Interviewer: The target is a YdhG-like domain-containing protein from Campylobacterota: MQFDKDMNSNQAELFLEVRDFIILQIEKQGLHVKEKFSENITSYFSEEYQSGFCYLITKDDYVHIGWFRGAKFYDKIDLLFGKGKTIRGQKVTILDEIQKEAISFYIKQTEILLIENDKIQKTKQLLKGK

The starting nanobody, numbered sequentially along its chain, is: QVQLVESGGGLVQAGGSLRLSCAASGFTFSSKIMWWYRQAPGKEREWVAAISRRGSKIWYADSVKGRFTISRDNAKNTVYLQMNSLKPEDTAVYYCNVKLRPGRTSVQQYWGQGTQVTVSA

Predicted complex (target, then binder):
């Protein structure tokens, strides 16, 4: 599992700090976090929306956060990178106040998008006569 | 100067138990996460367990969950690894570890000399 590789990394302690902060911020939104381990990433999901916020992975000198819906964020803090259709990255070399503020903001942005998607799906089900 | 000294290893039959200790000095022990790793001959180092500075958060590798228990005593500057239901696959040199970031630019890792654990069938 990728998590074991991350715990063998020089960034293992930073990984755990970022992980704990992400879990705390999601729980502050009143949601239950599910941590999912895979061969390539470790991911953080809402049980309520059955949908993911982000994943974590260590790199040589930082922790990478992949925001699954990052392409739709209003990135007022300007920390996101990437060119994919949906996912944006955040590079964390130290969990300072700027990074904490950004993570908290991106979690709130994710929740807004999850709420909007949930409303759209419920409308689609109603129109199908379910 | 950072020093970590492991003890408590030995030879035990499968299904047996051992308790490892790591005595620490040269840093503020109560402010740091403490880690256990192991390395079998010819294999890469493998993470085993970690414990937060106050002991309130604990993490285990999947291969040891339910069998191993990490704990710490901040008054004695010591971290422990209780190993139960030992398997031959647990045979390795066990190391305690601390990660420090002097100057906030790079992580420095510190290792003990290790203690051998051998589990016979």
């Amino acid at each position: 599992m990728q998590f074991d590789k991350d715990m063998n990394s020089n960034q293992a302690e930073l990984f755990l700090e970022v992980r704990d902060f992400i879990i705390l911020q999601i729980e502050k939104q009143g949601l239950h976090v599910k941590e999912k381990f895979s061969e390539n990433i470790t991911s953080y999901f809402s049980e309520e929306y059955q949908s993911g916020f982000c994943y974590l992975i260590t790199k040589d000198d930082y922790v990478h956060i992949g925001w699954f819906r990052g392409a739709k964020f209003y990135d007022k803090i300007d920390l996101l990178f990437g060119k994919g259709k949906t996912i944006r990255g955040q590079k964390v070399t130290i969990l300072d106040e700027i990074q904490k503020e950004a993570i908290s903001f991106y979690i709130k942005q994710t929740e807004i998008l999850l709420i909007e998607n949930d409303k759209i799906q419920k409308t689609k089900q109603l129109l199908k006569g379910k | 100067q950072v020093q970590l000294v492991e003890s408590g290893g030995g030879l035990v039959q499968a299904g047996g138990s051992l308790r490892l200790s790591c005595a620490a000095s040269g840093f503020t022990f109560s402010s740091k996460i403490m880690w256990w790793y192991r390395q079998a001959p010819g294999k890469e180092r493998e993470w085993v367990a970690a414990i937060s500075r106050r002991g309130s958060k604990i993490w285990y590798a999947d291969s040891v969950k339910g069998r191993f228990t990490i704990s710490r005593d901040n008054a004695k500057n010591t971290v422990y690894l209780q190993m139960n239901s030992l398997k031959p696959e647990d045979t390795a040199v066990y190391y305690c570890n601390v990660k420090l970031r002097p100057g906030r630019t790079s992580v420095q890792q510190y290792w003990g000399q290790g203690t051998q654990v051998t589990v016979s069938a």

Designer: Every structure and outcome here is a computed view of the interface, not a laboratory measurement.

Interviewer: Take K99F+R101V, in CDR3. Lys99 grazes the target's Ala12 and Glu13, and Arg101 its Gln11 and Thr93. In which direction does this push predicted binding?

Designer: Sharply downward. The mutant has no reliable pose, so there are no new contacts to read. Trading two positive charges for hydrophobic groups may suit this partly polar surface poorly, but neither swap can be blamed individually.

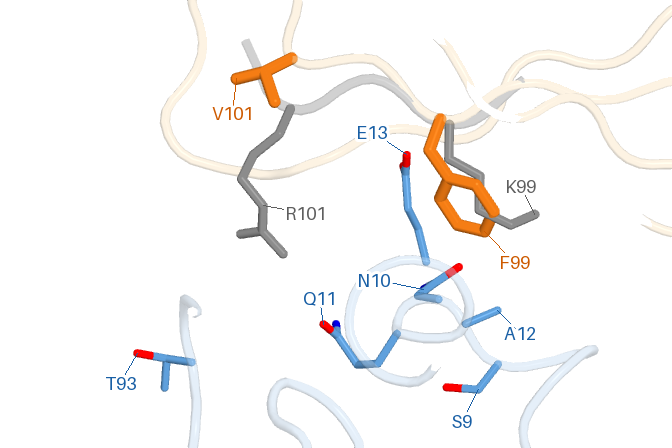
K99F+R101V laid onto the parent's pose near target Ala12, Glu13 and Thr93, with old side chains gray, new ones orange and target residues blue. Each close-up shows one of several predicted models, with close polar atoms joined by dashes; the text counts only contacts that most of the models share.

Interviewer: In CDR1, Trp35 lies against the target's Met7, Ala12, Glu13 and Leu16, while Trp59 in CDR2 also meets Leu16. How would binding shift with W35L+W59V?

Designer: It is predicted to weaken, again without a trustworthy pose. Removing both large rings probably leaves too little surface against the target's helical residues.

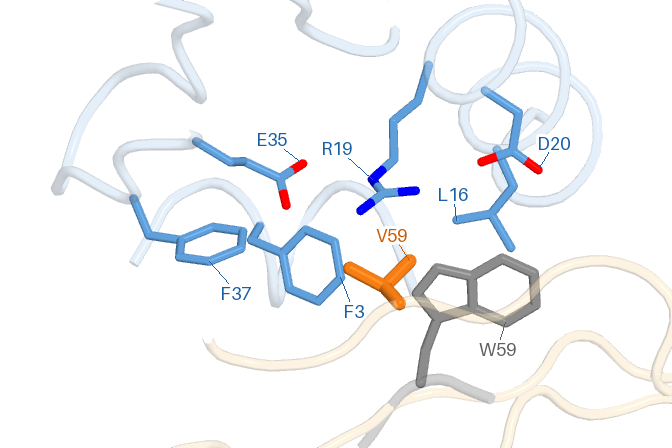
W59V, with target Phe3, Leu16, Arg19 and Asp20.

Interviewer: Arg104 in CDR3 only brushes the target's Ile94. Does R104F outperform the parent?

Designer: Yes, by a wide predicted margin, and it becomes the parent. Yet Phe104 makes no lasting target contact. The pose shifts: the binder's Tyr37 packs against target Met7, its Arg45 backbone hydrogen-bonds to Asn8, and its Trp59 bonds to Asp20. The benefit seems indirect.

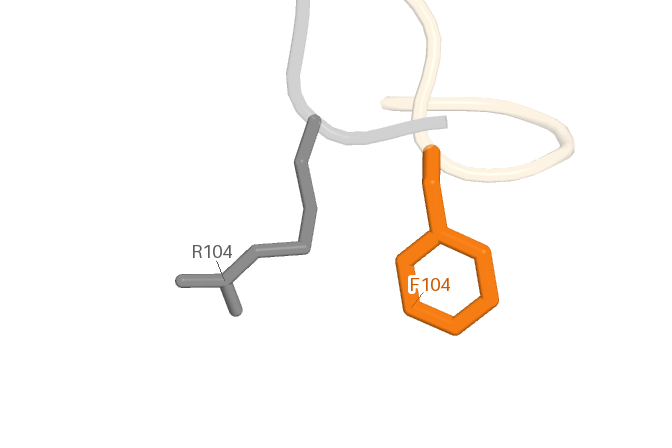
R104F, with the old binder laid onto the new pose and no target residue close enough to draw.

Interviewer: Next is I33Y+Q109F. Ile33 in CDR1 rests on target Glu13. Gln109 in CDR3 hydrogen-bonds to target Asn10 and the backbone of Asn8 and Ser9. Which way does predicted binding go?

Designer: Downward. Tyr33 touches both Glu13 and Leu16, while Phe109 rests on Asn10 but cannot make glutamine's hydrogen bonds. The pose moves, adding contacts through the binder's Trp47 and Arg53 but losing some through Tyr37 and Arg45. This pair cannot tell us which swap is responsible.

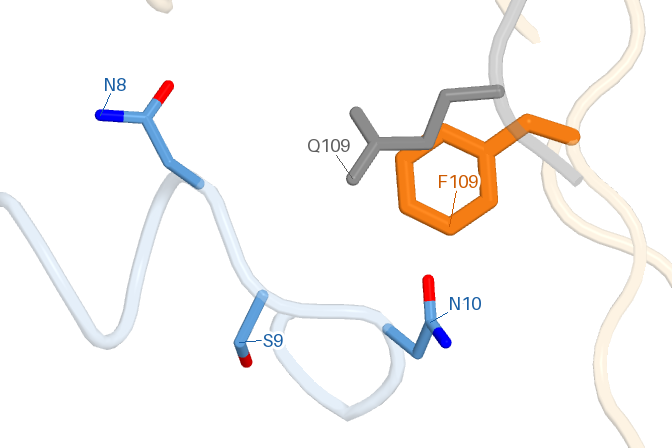
Q109F, beside target Asn8, Ser9 and Asn10.

Interviewer: Ile33 still sits on target Glu13, and Trp59 touches Leu16 and bonds to Asp20. How would binding respond to I33Y+W59I?

Designer: It would probably strengthen, and both swaps carry forward. Tyr33 packs against Glu13 and Leu16, bonds to Glu13 through its backbone, and hydrogen-bonds to Asp20. Ile59 meets target Phe3 and Leu16. The binder's Lys32 gains a salt bridge to Glu13 and its Trp47 a bond to Asp4, though a few other contacts go. Tyrosine's ring and hydroxyl plausibly suit this mixed hydrophobic and acidic patch, but the credit belongs to the pair.

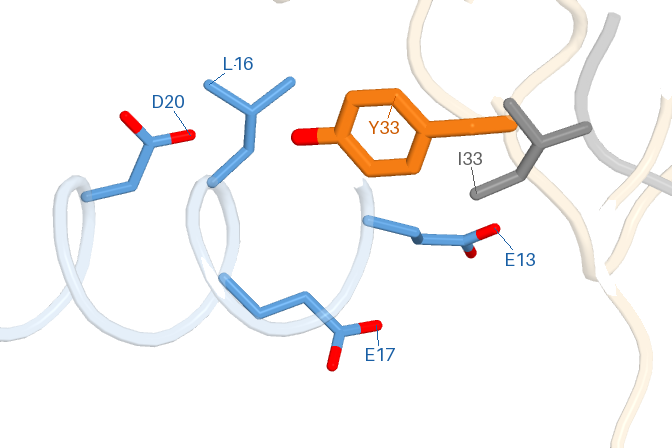
I33Y, with target Glu13, Leu16, Glu17 and Asp20.

Interviewer: Lys32 in CDR1 now has that salt bridge with target Glu13. Does K32Y beat the parent?

Designer: No, they are predicted to perform alike, so the parent stays. Tyr32 finds no stable partner, and Tyr33 loses its backbone bond. The binder's Trp35 picks up a hydrogen bond to Glu13, which may compensate.

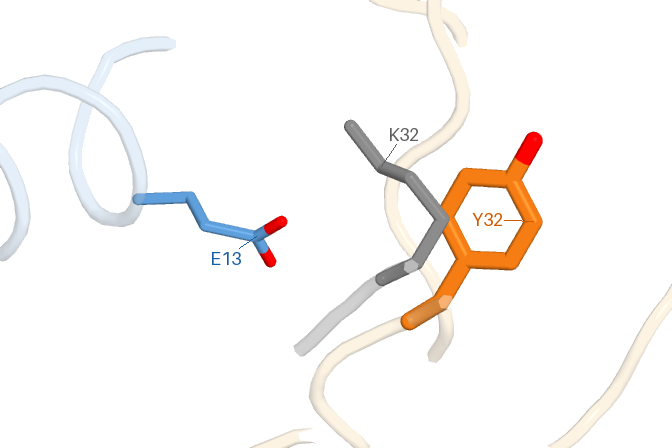
K32Y, near target Glu13.

Interviewer: Lys99 currently leans on target Ala12, and Arg101 hydrogen-bonds to the backbone of target Thr93. Where does K99V+R101Y send predicted binding?

Designer: Far downward, with no dependable pose. As with the earlier pair here, both long, positive side chains are gone. At least one probably helps position CDR3.

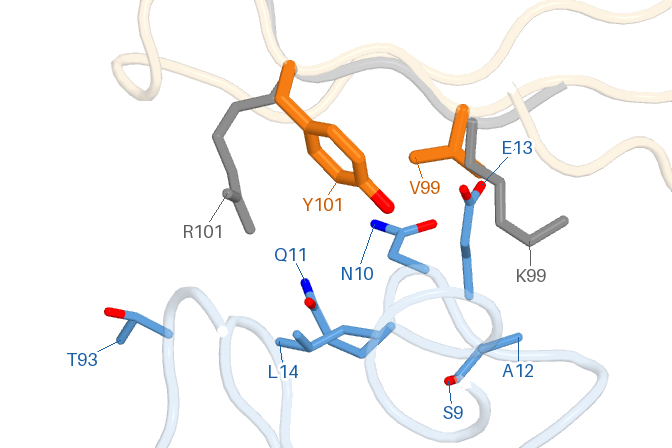
K99V+R101Y laid onto the parent's pose, with target Ala12, Glu13, Leu14 and Thr93.

Interviewer: Trp35 still covers target Met7, Ala12, Glu13 and Leu16. What would W35L alone do to binding?

Designer: It would likely weaken it. Leu35 only skims Met7 and Ala12, and new packing by the binder's Tyr33 and Lys99 does not make up the difference. Being hydrophobic is apparently not enough: this spot seems to need the breadth of tryptophan's ring.

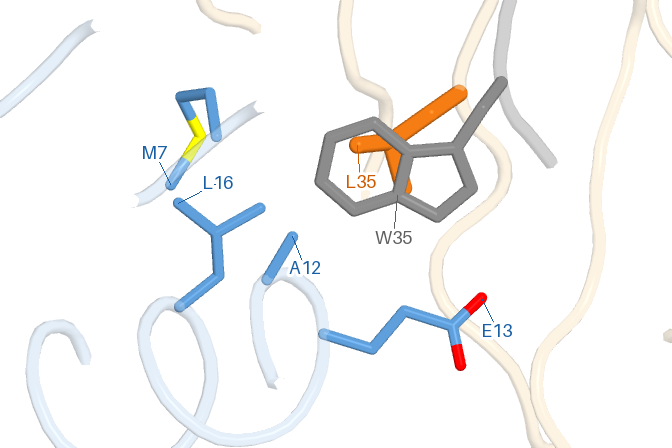
W35L, with target Met7, Ala12, Glu13 and Leu16.

Interviewer: Ile59 contacts target Phe3 and Leu16, while Phe104 has no regular partner. Does I59F+F104R outperform the parent?

Designer: Yes, in the prediction, and it is the new parent. Phe59 lies against Leu16 and Arg19, where a flat ring could suit both the leucine and the arginine's long side chain. Arg104 again just brushes Ile94. The swaps are not separated, but the earlier advantage of Phe104 may have depended on its context.

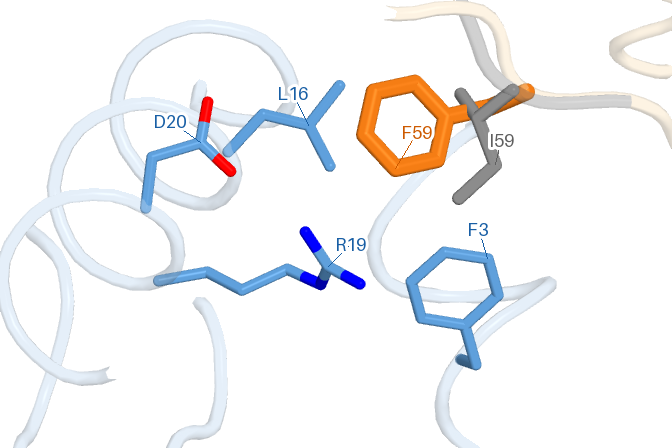
I59F, with target Phe3, Leu16, Arg19 and Asp20.

Interviewer: Ala50 in CDR2 lightly touches target Leu16. In which direction does A50S move predicted binding?

Designer: Downward. Ser50 keeps the same faint contact, while the binder's Trp47 loses its bond to target Asp4 and its packing on Asn8. A hydroxyl may be unwelcome beside leucine, though the contacts do not settle that.

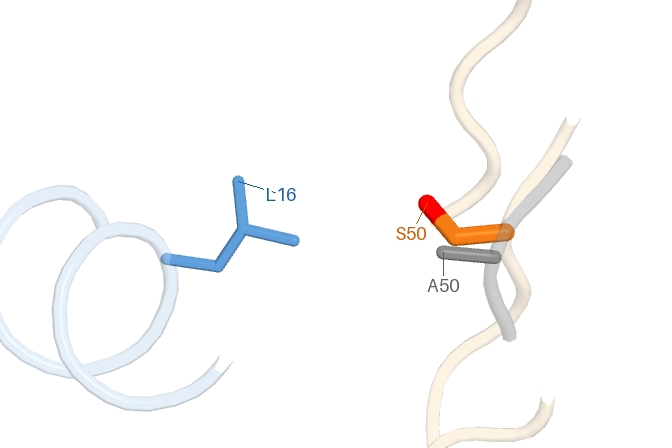
A50S, beside target Leu16.

Interviewer: Ser52 in CDR2 has no consistent target contact, and Gln109 both packs against and bonds to target Asn10. How would binding shift under S52N+Q109P?

Designer: It would probably not shift, and the parent stays. Asn52 finds no partner either. Pro109 keeps the packing without the bond, the binder's Lys99 also reaches Asn10, and Tyr33 loses its bond to Asp20. Glutamine's hydrogen bond therefore looks dispensable, at least in this pair.

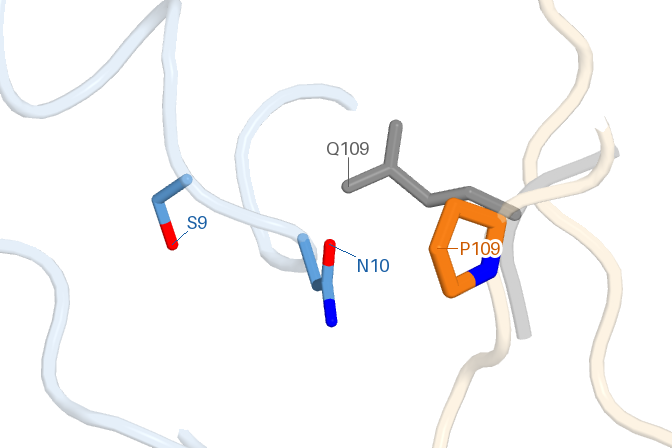
Q109P, with target Ser9 and Asn10.

Interviewer: Tyr33 packs against target Glu13 and Leu16, with hydrogen bonds to Glu13 and Asp20. Does Y33R do better than the parent?

Designer: No, the two are modelled as about equal, so tyrosine stays. In a shifted pose, Arg33 touches Leu16 and forms a salt bridge with Glu13, while Lys32 loses its own. Trp47 also loses its Asp4 bond and Asn8 packing. Arginine may substitute because it too combines a nonpolar stretch with a polar tip.

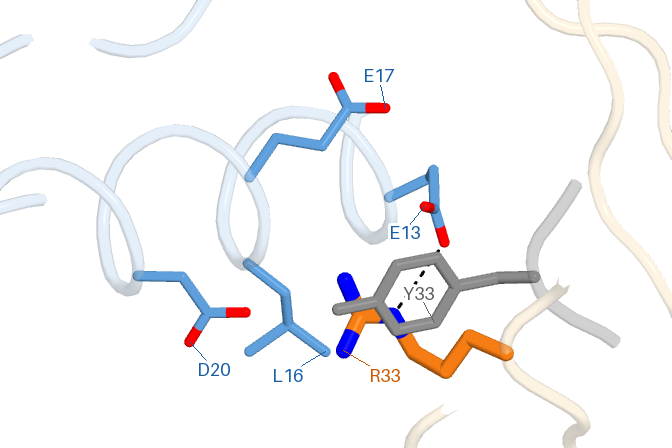
Y33R, with target Glu13, Leu16, Glu17 and Asp20.

Interviewer: Lys57 in CDR2 forms a salt bridge with target Asp20. Which way does K57R push predicted binding?

Designer: Downward, although Arg57 keeps the bridge and adds packing against Asp20. The binder's Tyr37 gains contact with target Asn8, while Trp47 loses its Asp4 bond and Asn8 packing. Y33R loses those without penalty, so the contacts do not really explain this result.

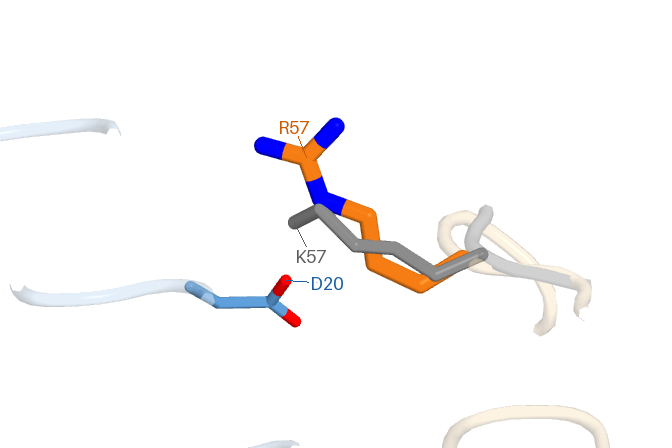
K57R, beside target Asp20.

Interviewer: Arg101 holds its hydrogen bond to the backbone of target Thr93. How would binding change with R101I?

Designer: It would likely weaken greatly. Ile101 has no sustained target contact, and the same Trp47 contacts disappear. Isoleucine lacks both arginine's reach and its hydrogen-bond donors, so CDR3 probably loses an anchor. This single swap also suggests that losing Arg101 contributes to both large drops in the pairs with Lys99.

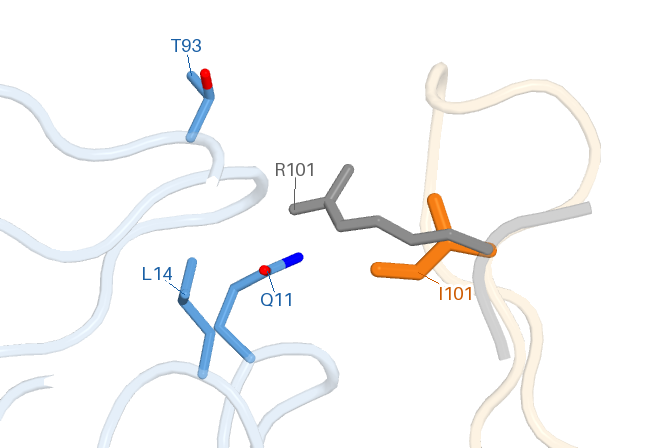
R101I, with target Gln11, Leu14 and Thr93.

Interviewer: Phe59 rests on target Leu16 and Arg19, and Ser106 in CDR3 has no steady partner. Does F59W+S106L outperform the parent?

Designer: No, it is predicted to underperform. Trp59 meets target Met7 and Leu16 but leaves Arg19, and Leu106 grazes the target's Asp61. The binder's Arg53 gains a salt bridge to Glu17, but Tyr33 loses both hydrogen bonds and Trp47 its bond to Asp4. The larger ring may crowd its neighbors, though Leu106 could also be responsible.

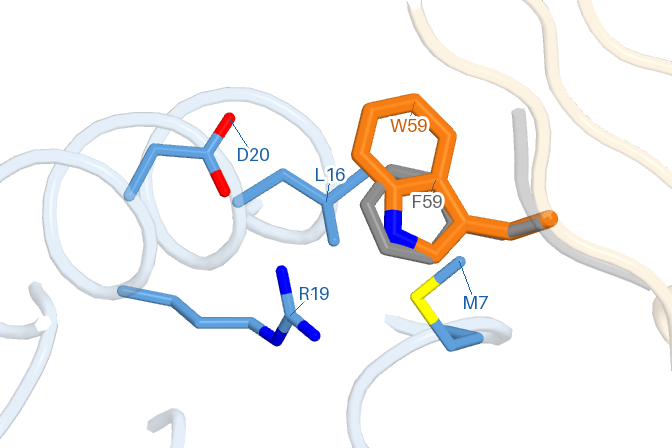
F59W, with target Met7, Leu16, Arg19 and Asp20.

Interviewer: Val107 in CDR3 makes only glancing contact with target Asn10 and Gln11. Where does V107L take predicted binding?

Designer: Downward. Leu107 packs against Asn10, but the binder's Arg101 loses its bond to Thr93. The longer side chain may nudge the loop, trading a valuable hydrogen bond for modest packing.

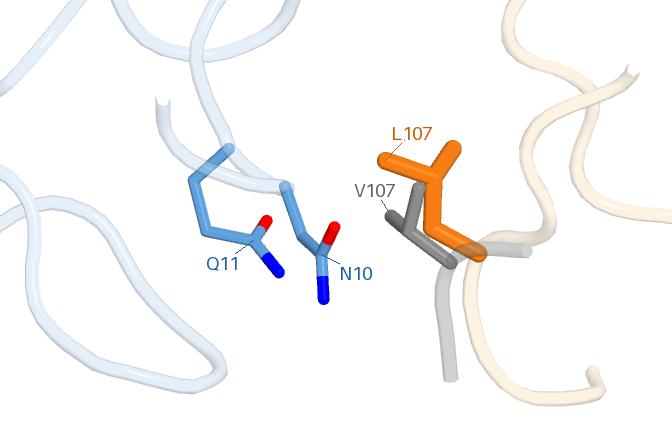
V107L, with target Asn10 and Gln11.

Interviewer: Which design comes out best overall?

Designer: The parent produced by I59F+F104R. With Arg104 restored, it differs from the start only by I33Y+W59F. It has a confident modelled interface and far better predicted binding. Its sequence is: QVQLVESGGGLVQAGGSLRLSCAASGFTFSSKYMWWYRQAPGKEREWVAAISRRGSKIFYADSVKGRFTISRDNAKNTVYLQMNSLKPEDTAVYYCNVKLRPGRTSVQQYWGQGTQVTVSA

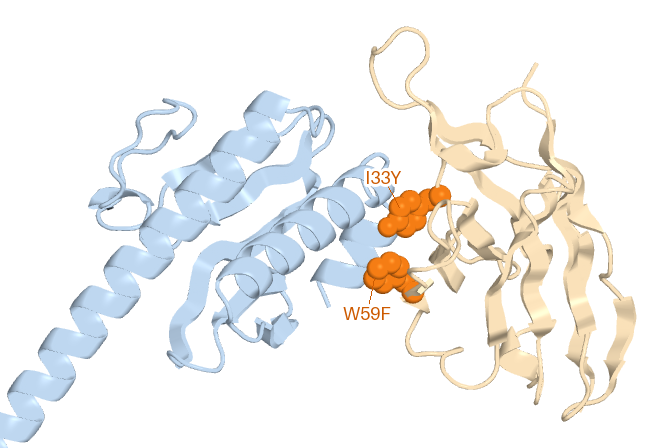
The final complex, with the target pale blue, the binder pale orange and side chains that differ from the start as orange spheres.

Interviewer: What does this target want from a binder?

Designer: The predictions favor aromatic cover over its helical surface. That means broad Trp35 across target Met7, Ala12, Glu13 and Leu16, Phe59 against Leu16 and Arg19, and tyrosine or arginine at binder position 33, able to meet both Leu16 and an acidic neighbor. Framework Trp47 and Tyr37 contact the target's stretch from Phe3 to Asn8, though neither is tested by a swap.

Around that core, they favor Arg101 reaching the backbone of target Thr93 and lysine at binder position 57 facing Asp20. The binder's Lys32 and Gln109 make polar contacts that appear replaceable. The changes to avoid are hydrophobic replacements for Arg101, shrinking Trp35 to leucine, serine at 50, arginine at 57 and leucine at 107.